Biochemist: Which surface of the target, a STAS domain-containing protein from Micromonosporaceae, does this nanobody cover?

The target is: MRSSVLEVSTSPDGSVVIHPHGSVGPDRAVELQQLIVHTVRRVRPLRLIVDLADVHDLDPINLGSVAAACDLGDDHQVAVFLDNPNGSLARRLTAAGVPTQRVRVQ

The starting binder is: QVQLQESGGGLVQAGGSLRLSCTTSGFTSSILTLSWFRQAPGEEREFVGRINAGSGSTRYADSVKGRFTISRDNAKNTFYLQMNSLKTEDTAVYYCAALSKDDGSSYWGQGTQVTVSS

Predicted complex (target, then binder):
Amino acid sequence: MRSSVLEVSTSPDGSVVIHPHGSVGPDRAVELQQLIVHTVRRVRPLRLIVDLADVHDLDPINLGSVAAACDLGDDHQVAVFLDNPNGSLARRLTAAGVPTQRVRVQ
Amino acid sequence: QVQLQESGGGLVQAGGSLRLSCTTSGFTSSILTLSWFRQAPGEEREFVGRINAGSGSTRYADSVKGRFTISRDNAKNTFYLQMNSLKTEDTAVYYCAALSKDDGSSYWGQGTQVTVSS
């Protein structure tokens, strides 16, 4: 709940991992979008992972930003993966047009 | 058994050119992207350029755009980084890295040193 709701890490394998926790509401939408855009457009890692293992729910704005990350990544040749969504989030991401190969169970 | 091997690094005067090679072997699935990164002492590793292995489309960091070019040879197992108009700030260890299409696994070479003298 505190400042670690959107945790970010980098790994030696060339990944940037955004790791949200809990129910991510619209109060985090600007922060999440800015993180995604900065990573994809400026850092340009081998891949960006949005790890959803600890996410109970995403409001529609944040869901939209996460879904749009895949297209933004394609435009900048950064591979974006959405890891470990619960069943509800996986269905919503697929309905938002996220290709199935971008949604992973790790 | 997957391997990436960089070669072609060395000492070159500012304004000069150098071509690095990245030879790939042992991949069982298609490469999605082949990337070049560099790291100067005491600094974070930074993006240099990337090629989409399927389309051939390339992208470059602003600091190298117009000076560096990524290509692959017709053998398909080697990617190149042509570096022209080299500057002393280009001095770094250069790494190639491949992203596997199927599972998103990444593989790194061991790096090759490029030193640009004034």

Structural biologist: It covers the target's Arg44 to Arg47 stretch, plus Asp13 and Gln77 on nearby loops. Numbering is sequential along each chain, not by an antibody scheme. All structures and effects here come from computation rather than experiment.

Biochemist: What would you expect L99W to do to binding strength?

Structural biologist: Probably weaken it greatly, by prediction, so the starting design remains the incumbent. Leu99 in CDR3 rests against the target's Arg47. With tryptophan no reliable binding arrangement emerges, perhaps because the ring is too bulky.

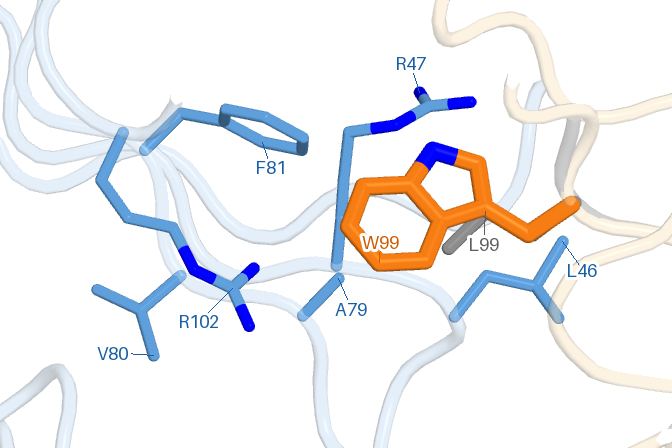
L99W overlaid on the earlier pose near target Leu46, Arg47 and Phe81, with the old side chain gray, the new orange and target residues blue. Each close-up shows one of several predicted models, with close polar atoms joined by dashes; some don't hold up in repeat predictions, and the text doesn't count them.

Biochemist: How does S100G+S106A affect recognition of the target?

Structural biologist: Predicted recognition improves, and both CDR3 edits are kept. Ser106 hydrogen-bonds to the target's Arg47 and Asp13 backbone, whereas alanine simply packs against Asp13. Binder Leu99 also gains contact with target Leu46. Position 100 has no steady contact either way, but the two edits' contributions cannot be separated.

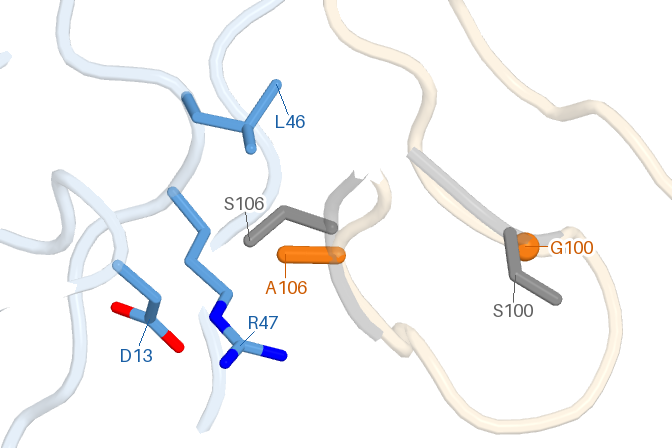
S100G+S106A, with target Asp13, Leu46 and Arg47.

Biochemist: What does G104E do to the strength of the complex?

Structural biologist: Weakens it in the model, so the incumbent stands. This CDR3 position keeps its backbone hydrogen bond to target Arg47, and glutamate adds packing against Phe81 and a salt bridge to the target's Arg104. However, binder Leu99 loses its packing with Leu46. In this design, that loss may outweigh the gains.

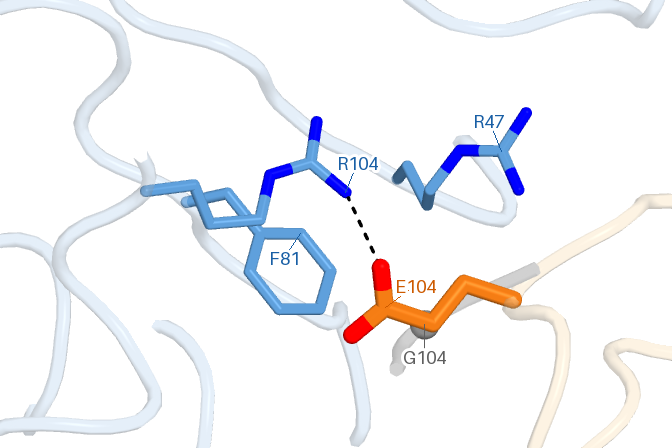
G104E, with target Arg47, Phe81 and Arg104.

Biochemist: Would you expect S57N to change binding strength?

Structural biologist: No real change is predicted, and serine stays. Ser57 in CDR2 hydrogen-bonds to target Gln77 through both backbone and side chain. Asparagine keeps only the backbone bond, suggesting that the other is worth little.

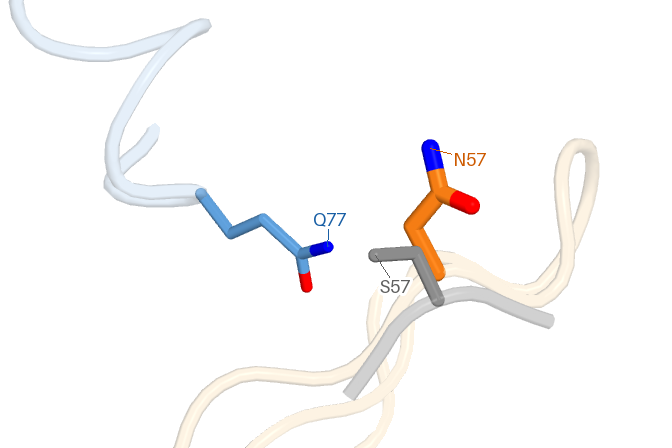
S57N, with target Gln77.

Biochemist: Help me understand the effect of I51G+S105I on recognition.

Structural biologist: Predicted recognition suffers badly, and neither edit is kept. Ile51 in CDR2 only grazes target Gln77, as Ser105 in CDR3 does Arg47, yet the variant cannot be placed with confidence. Glycine may loosen CDR2's support, though either edit could be responsible.

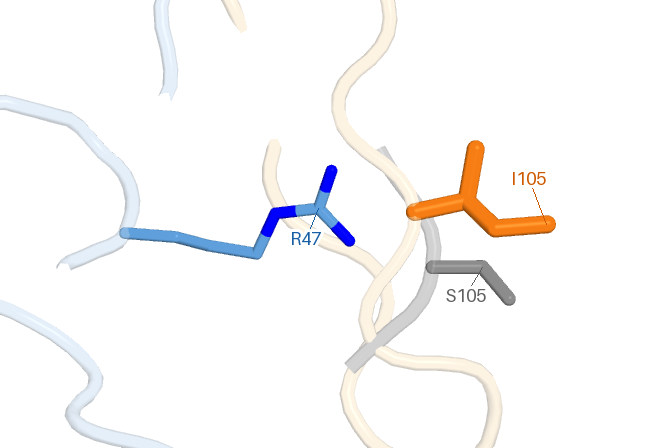
S105I, with target Arg47.

Biochemist: What does N52F do to the complex?

Structural biologist: Weakens it sharply in the prediction, so asparagine stays. Asn52 in CDR2 only brushes target Gln77, while phenylalanine packs against it. That added contact does not explain the loss; possibly a large nonpolar ring suits this polar spot poorly.

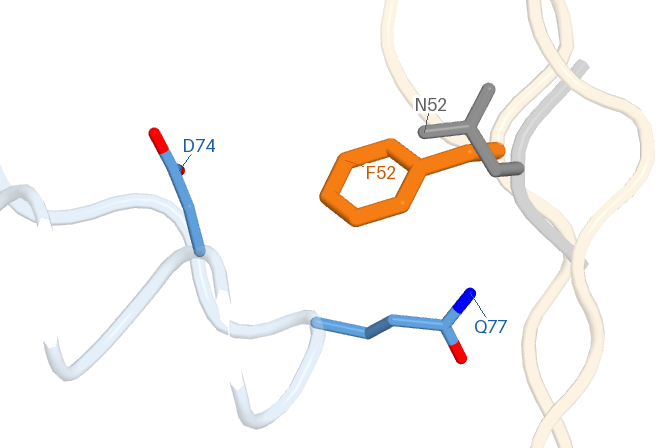
N52F, with target Asp74 and Gln77.

Biochemist: What should G104P+A106D do to binding strength?

Structural biologist: It is expected to weaken it greatly, so both are dropped. The incumbent's Gly104 backbone bonds to target Arg47 and its Ala106 lies against Asp13; the variant finds no convincing fit. Proline restricts the backbone and removes its amide hydrogen, while aspartate would bring negative charge beside Asp13. Either could hurt.

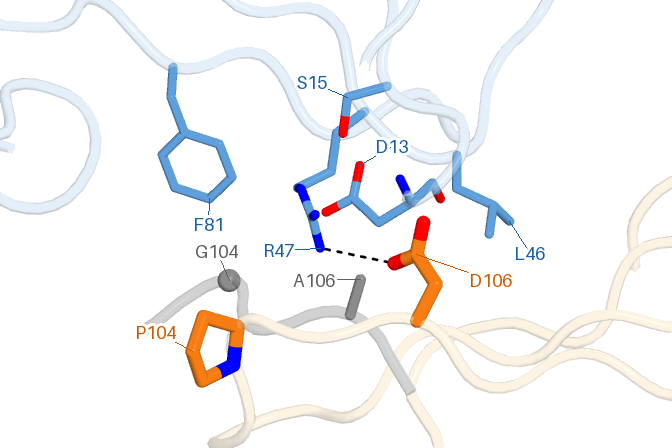
G104P+A106D, with target Asp13, Leu46, Arg47 and Phe81.

Biochemist: What is the effect of I51S+L99I on recognition?

Structural biologist: Modelled recognition suffers, and the incumbent stands. Binder position 51 still only skims target Gln77. Ile99 keeps leucine's contacts with target Leu46 and Arg47 and adds Ala79 and Phe81, so the contacts do not explain the decline. Serine might support CDR2 less well, but neither edit is isolated.

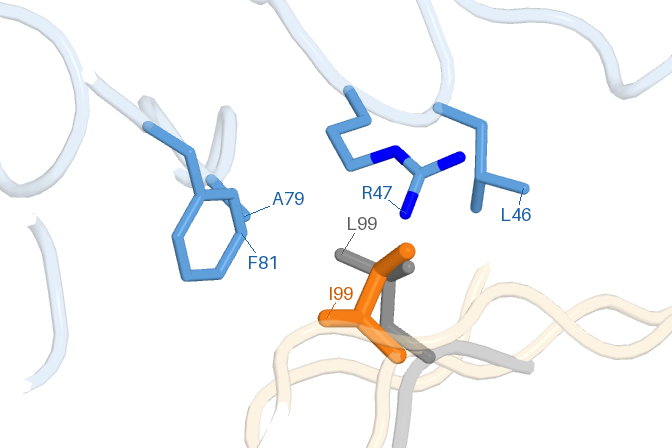
L99I, with target Leu46, Arg47, Ala79 and Phe81.

Biochemist: What does R50Q do to the strength of the complex?

Structural biologist: Weakens it greatly, by prediction, so arginine stays. Arg50 in CDR2 hydrogen-bonds to the target backbone at Arg44, Pro45 and Gln77, and leans on Gln77. Glutamine yields no dependable complex, presumably because it lacks the reach and donor groups to span those carbonyls.

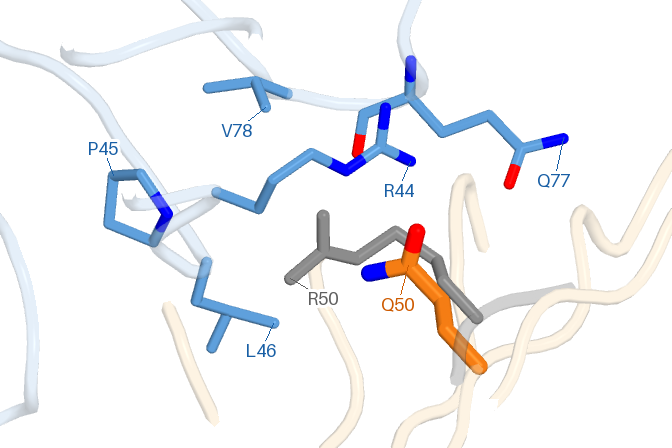
R50Q, with target Arg44, Pro45 and Gln77.

Biochemist: What would you expect R50W+T58L to do to binding?

Structural biologist: Much weaker binding is expected, and both edits are discarded. The variant has no trustworthy placement. Binder Thr58, also in CDR2, hardly meets target Gln77, so losing Arg50's hydrogen bonds is the likelier cause: a rigid ring with one donor is a poor substitute. Leu58 could still contribute.

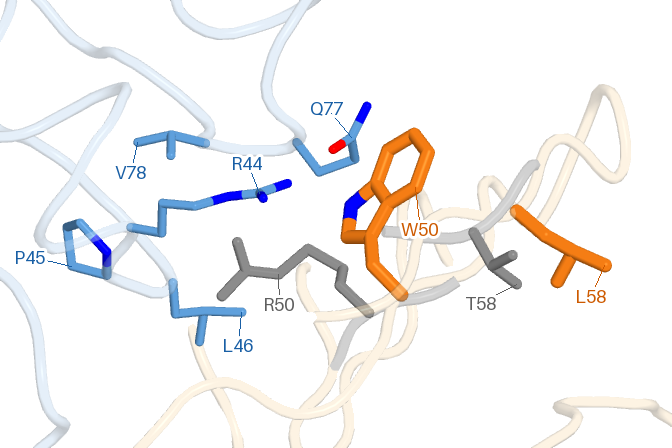
R50W+T58L, with target Arg44, Pro45 and Gln77.

Biochemist: How does L32K+G104E affect recognition?

Structural biologist: Predicted recognition improves, and the pair joins the incumbent. Leu32 in CDR1 grazes target Ala79, whereas lysine sits near the like-charged Arg102. Binder Glu104 keeps the backbone bond to target Arg47 and forms a salt bridge with Arg104. Meanwhile binder Asp103 gains packing against target Ala79 and Phe81 and a salt bridge to Arg102.

The binder gives up Ser57's side-chain bond to Gln77, Tyr60's backbone bond to Arg44 and Leu99's packing with Arg47. Since G104E alone is unfavorable, Lys32 makes the difference here, perhaps by positioning the acidic CDR3 residues toward the target's arginines.

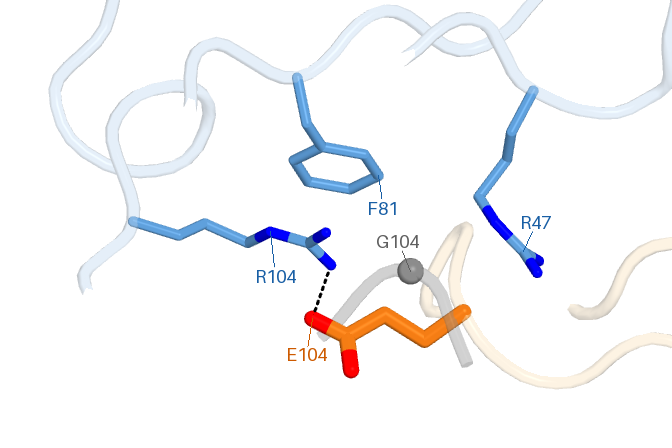
G104E, with target Arg47, Phe81 and Arg104.

Biochemist: What does S35Y+L99F do to the complex?

Structural biologist: Weakens it severely in the model, so neither is kept. Ser35 in CDR1 lightly touches target Leu46, and binder Leu99 now just brushes Leu46, Arg47 and Ala79. With two aromatic rings no credible arrangement appears, possibly because they crowd the space that Leu46 occupies.

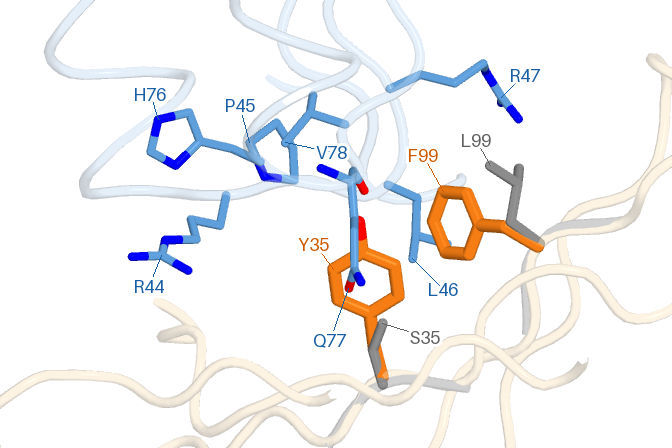
S35Y+L99F overlaid on the earlier pose, with target Leu46, Arg47 and Gln77.

Biochemist: What would you expect of binding with L99Q+D103Q?

Structural biologist: It is predicted to be far weaker, so the incumbent stays. Gln99 makes the same glancing contacts as leucine. Gln103 trades aspartate's salt bridge with target Arg102 for a hydrogen bond and loses the packing against Ala79 and Phe81. Binder Lys32 is no longer close to Arg102, which evidently does not compensate. The lost negative charge is a plausible cause, though a polar residue at 99 may also cost something.

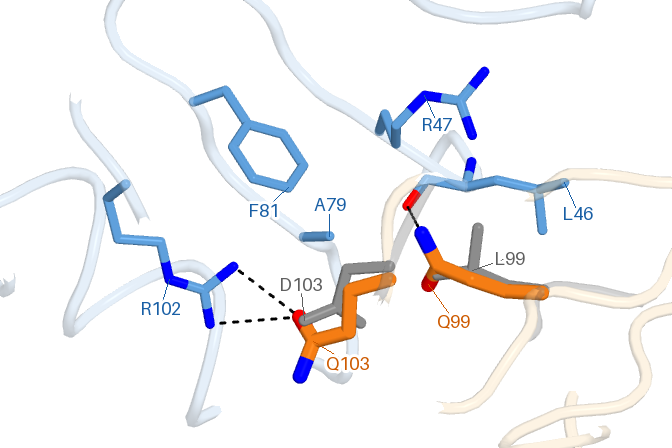
L99Q+D103Q, with target Leu46, Ala79, Phe81 and Arg102.

Biochemist: How well does the binder recognise the target with S35F+R50Q?

Structural biologist: Far less well, by prediction, and both are dropped. Binder Ser35 only skirts target Leu46, while Arg50 holds the target backbone, and the variant cannot be reliably positioned. R50Q is very damaging by itself in the earlier step, so this says little about Phe35.

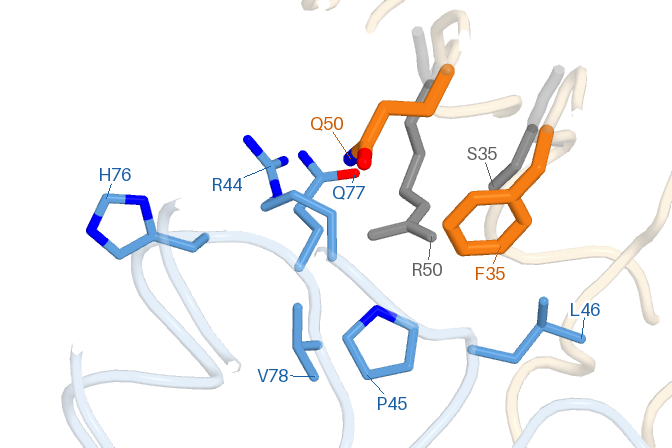
S35F+R50Q, with target Arg44, Pro45, Leu46 and Gln77.

Biochemist: What does N52S do to the strength of the complex?

Structural biologist: Nothing notable in the model, and asparagine stays. Both side chains make only slight contact with target Gln77. Together with N52F, this suggests that the position accepts small polar residues more readily than a large ring.

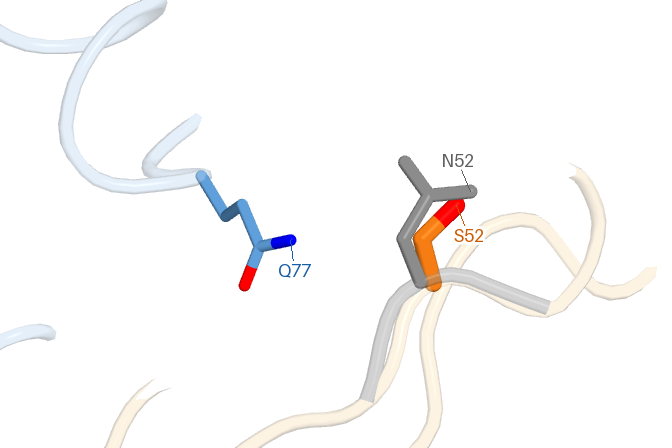
N52S, with target Gln77.

Biochemist: What should A106F do to binding strength?

Structural biologist: A large loss is predicted, so alanine stays. Binder Ala106 now sits at the margin of target Asp13, Leu46 and Arg47. Phenylalanine gives no convincing complex, probably because this corner has room only for something small.

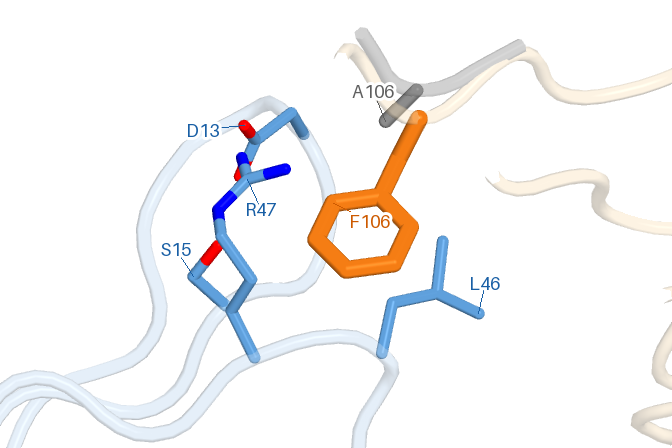
A106F overlaid on the earlier pose, with target Asp13, Ser15, Leu46 and Arg47.

Biochemist: Help me understand the effect of R59D on recognition.

Structural biologist: Predicted recognition improves, and the edit is kept. Arg59 in CDR2 rests against target Gln77 but lies close to the positive Arg44. Aspartate replaces that likely repulsion with a salt bridge, which plausibly explains the gain. Binder Thr33 now packs against Gln77 in place of Arg50, which gains a hydrogen bond to the target's His76 backbone while coming near Arg44's like charge.

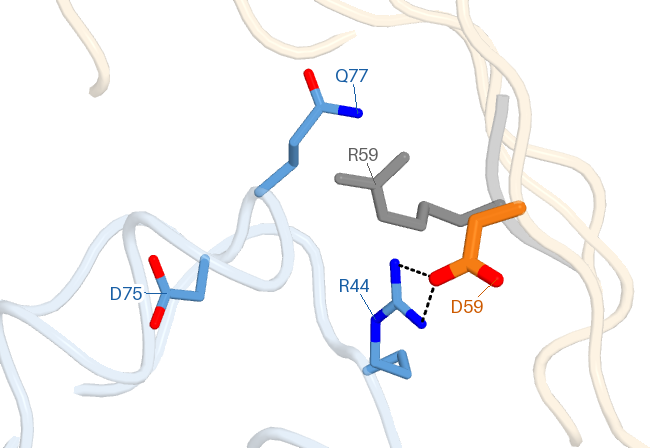
R59D, with target Arg44, Asp75 and Gln77.

Biochemist: Which design is best overall?

Structural biologist: The one carrying L32K+R59D+S100G+G104E+S106A. It is predicted to bind far better than the start, with a confidently modelled interface.

Its sequence is: QVQLQESGGGLVQAGGSLRLSCTTSGFTSSIKTLSWFRQAPGEEREFVGRINAGSGSTDYADSVKGRFTISRDNAKNTFYLQMNSLKTEDTAVYYCAALGKDDESAYWGQGTQVTVSS

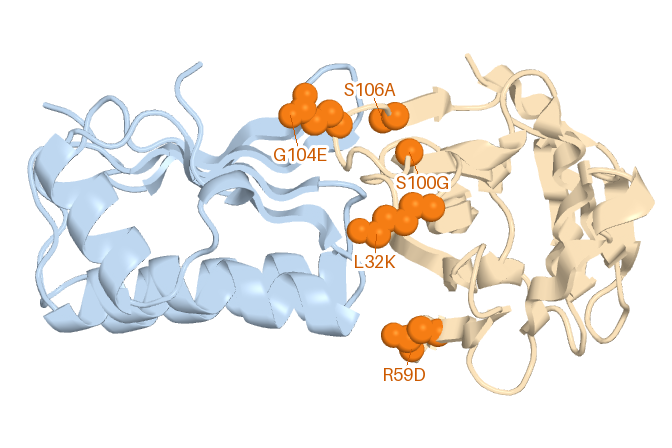
The whole final complex, with the target pale blue, the binder pale orange and the side chains that differ from the start as orange spheres.

Biochemist: What does this target want from a binder?

Structural biologist: The predictions favor arginine at binder position 50, bonding to the target backbone at Arg44, Pro45, His76 and Gln77. They favor a nonpolar seat for target Leu46, made of Phe37, Ala97, Leu99 and Trp108, with Trp108 also holding Asp13 and Phe47 lying against Arg44.

Around that core they favor acidic side chains facing the target's arginines: Asp59 with Arg44, Asp103 with Arg102 and Glu104 with Arg104, the last favored only in company with Lys32. Position 106 does best small and uncharged, and 52 small and polar.

They argue against replacing Arg50 or putting aromatic rings at 52, 99 or 106, and, less certainly because those edits come in pairs, against changing Ile51 or enlarging Ser35. Extra contacts alone do not ensure better predicted binding.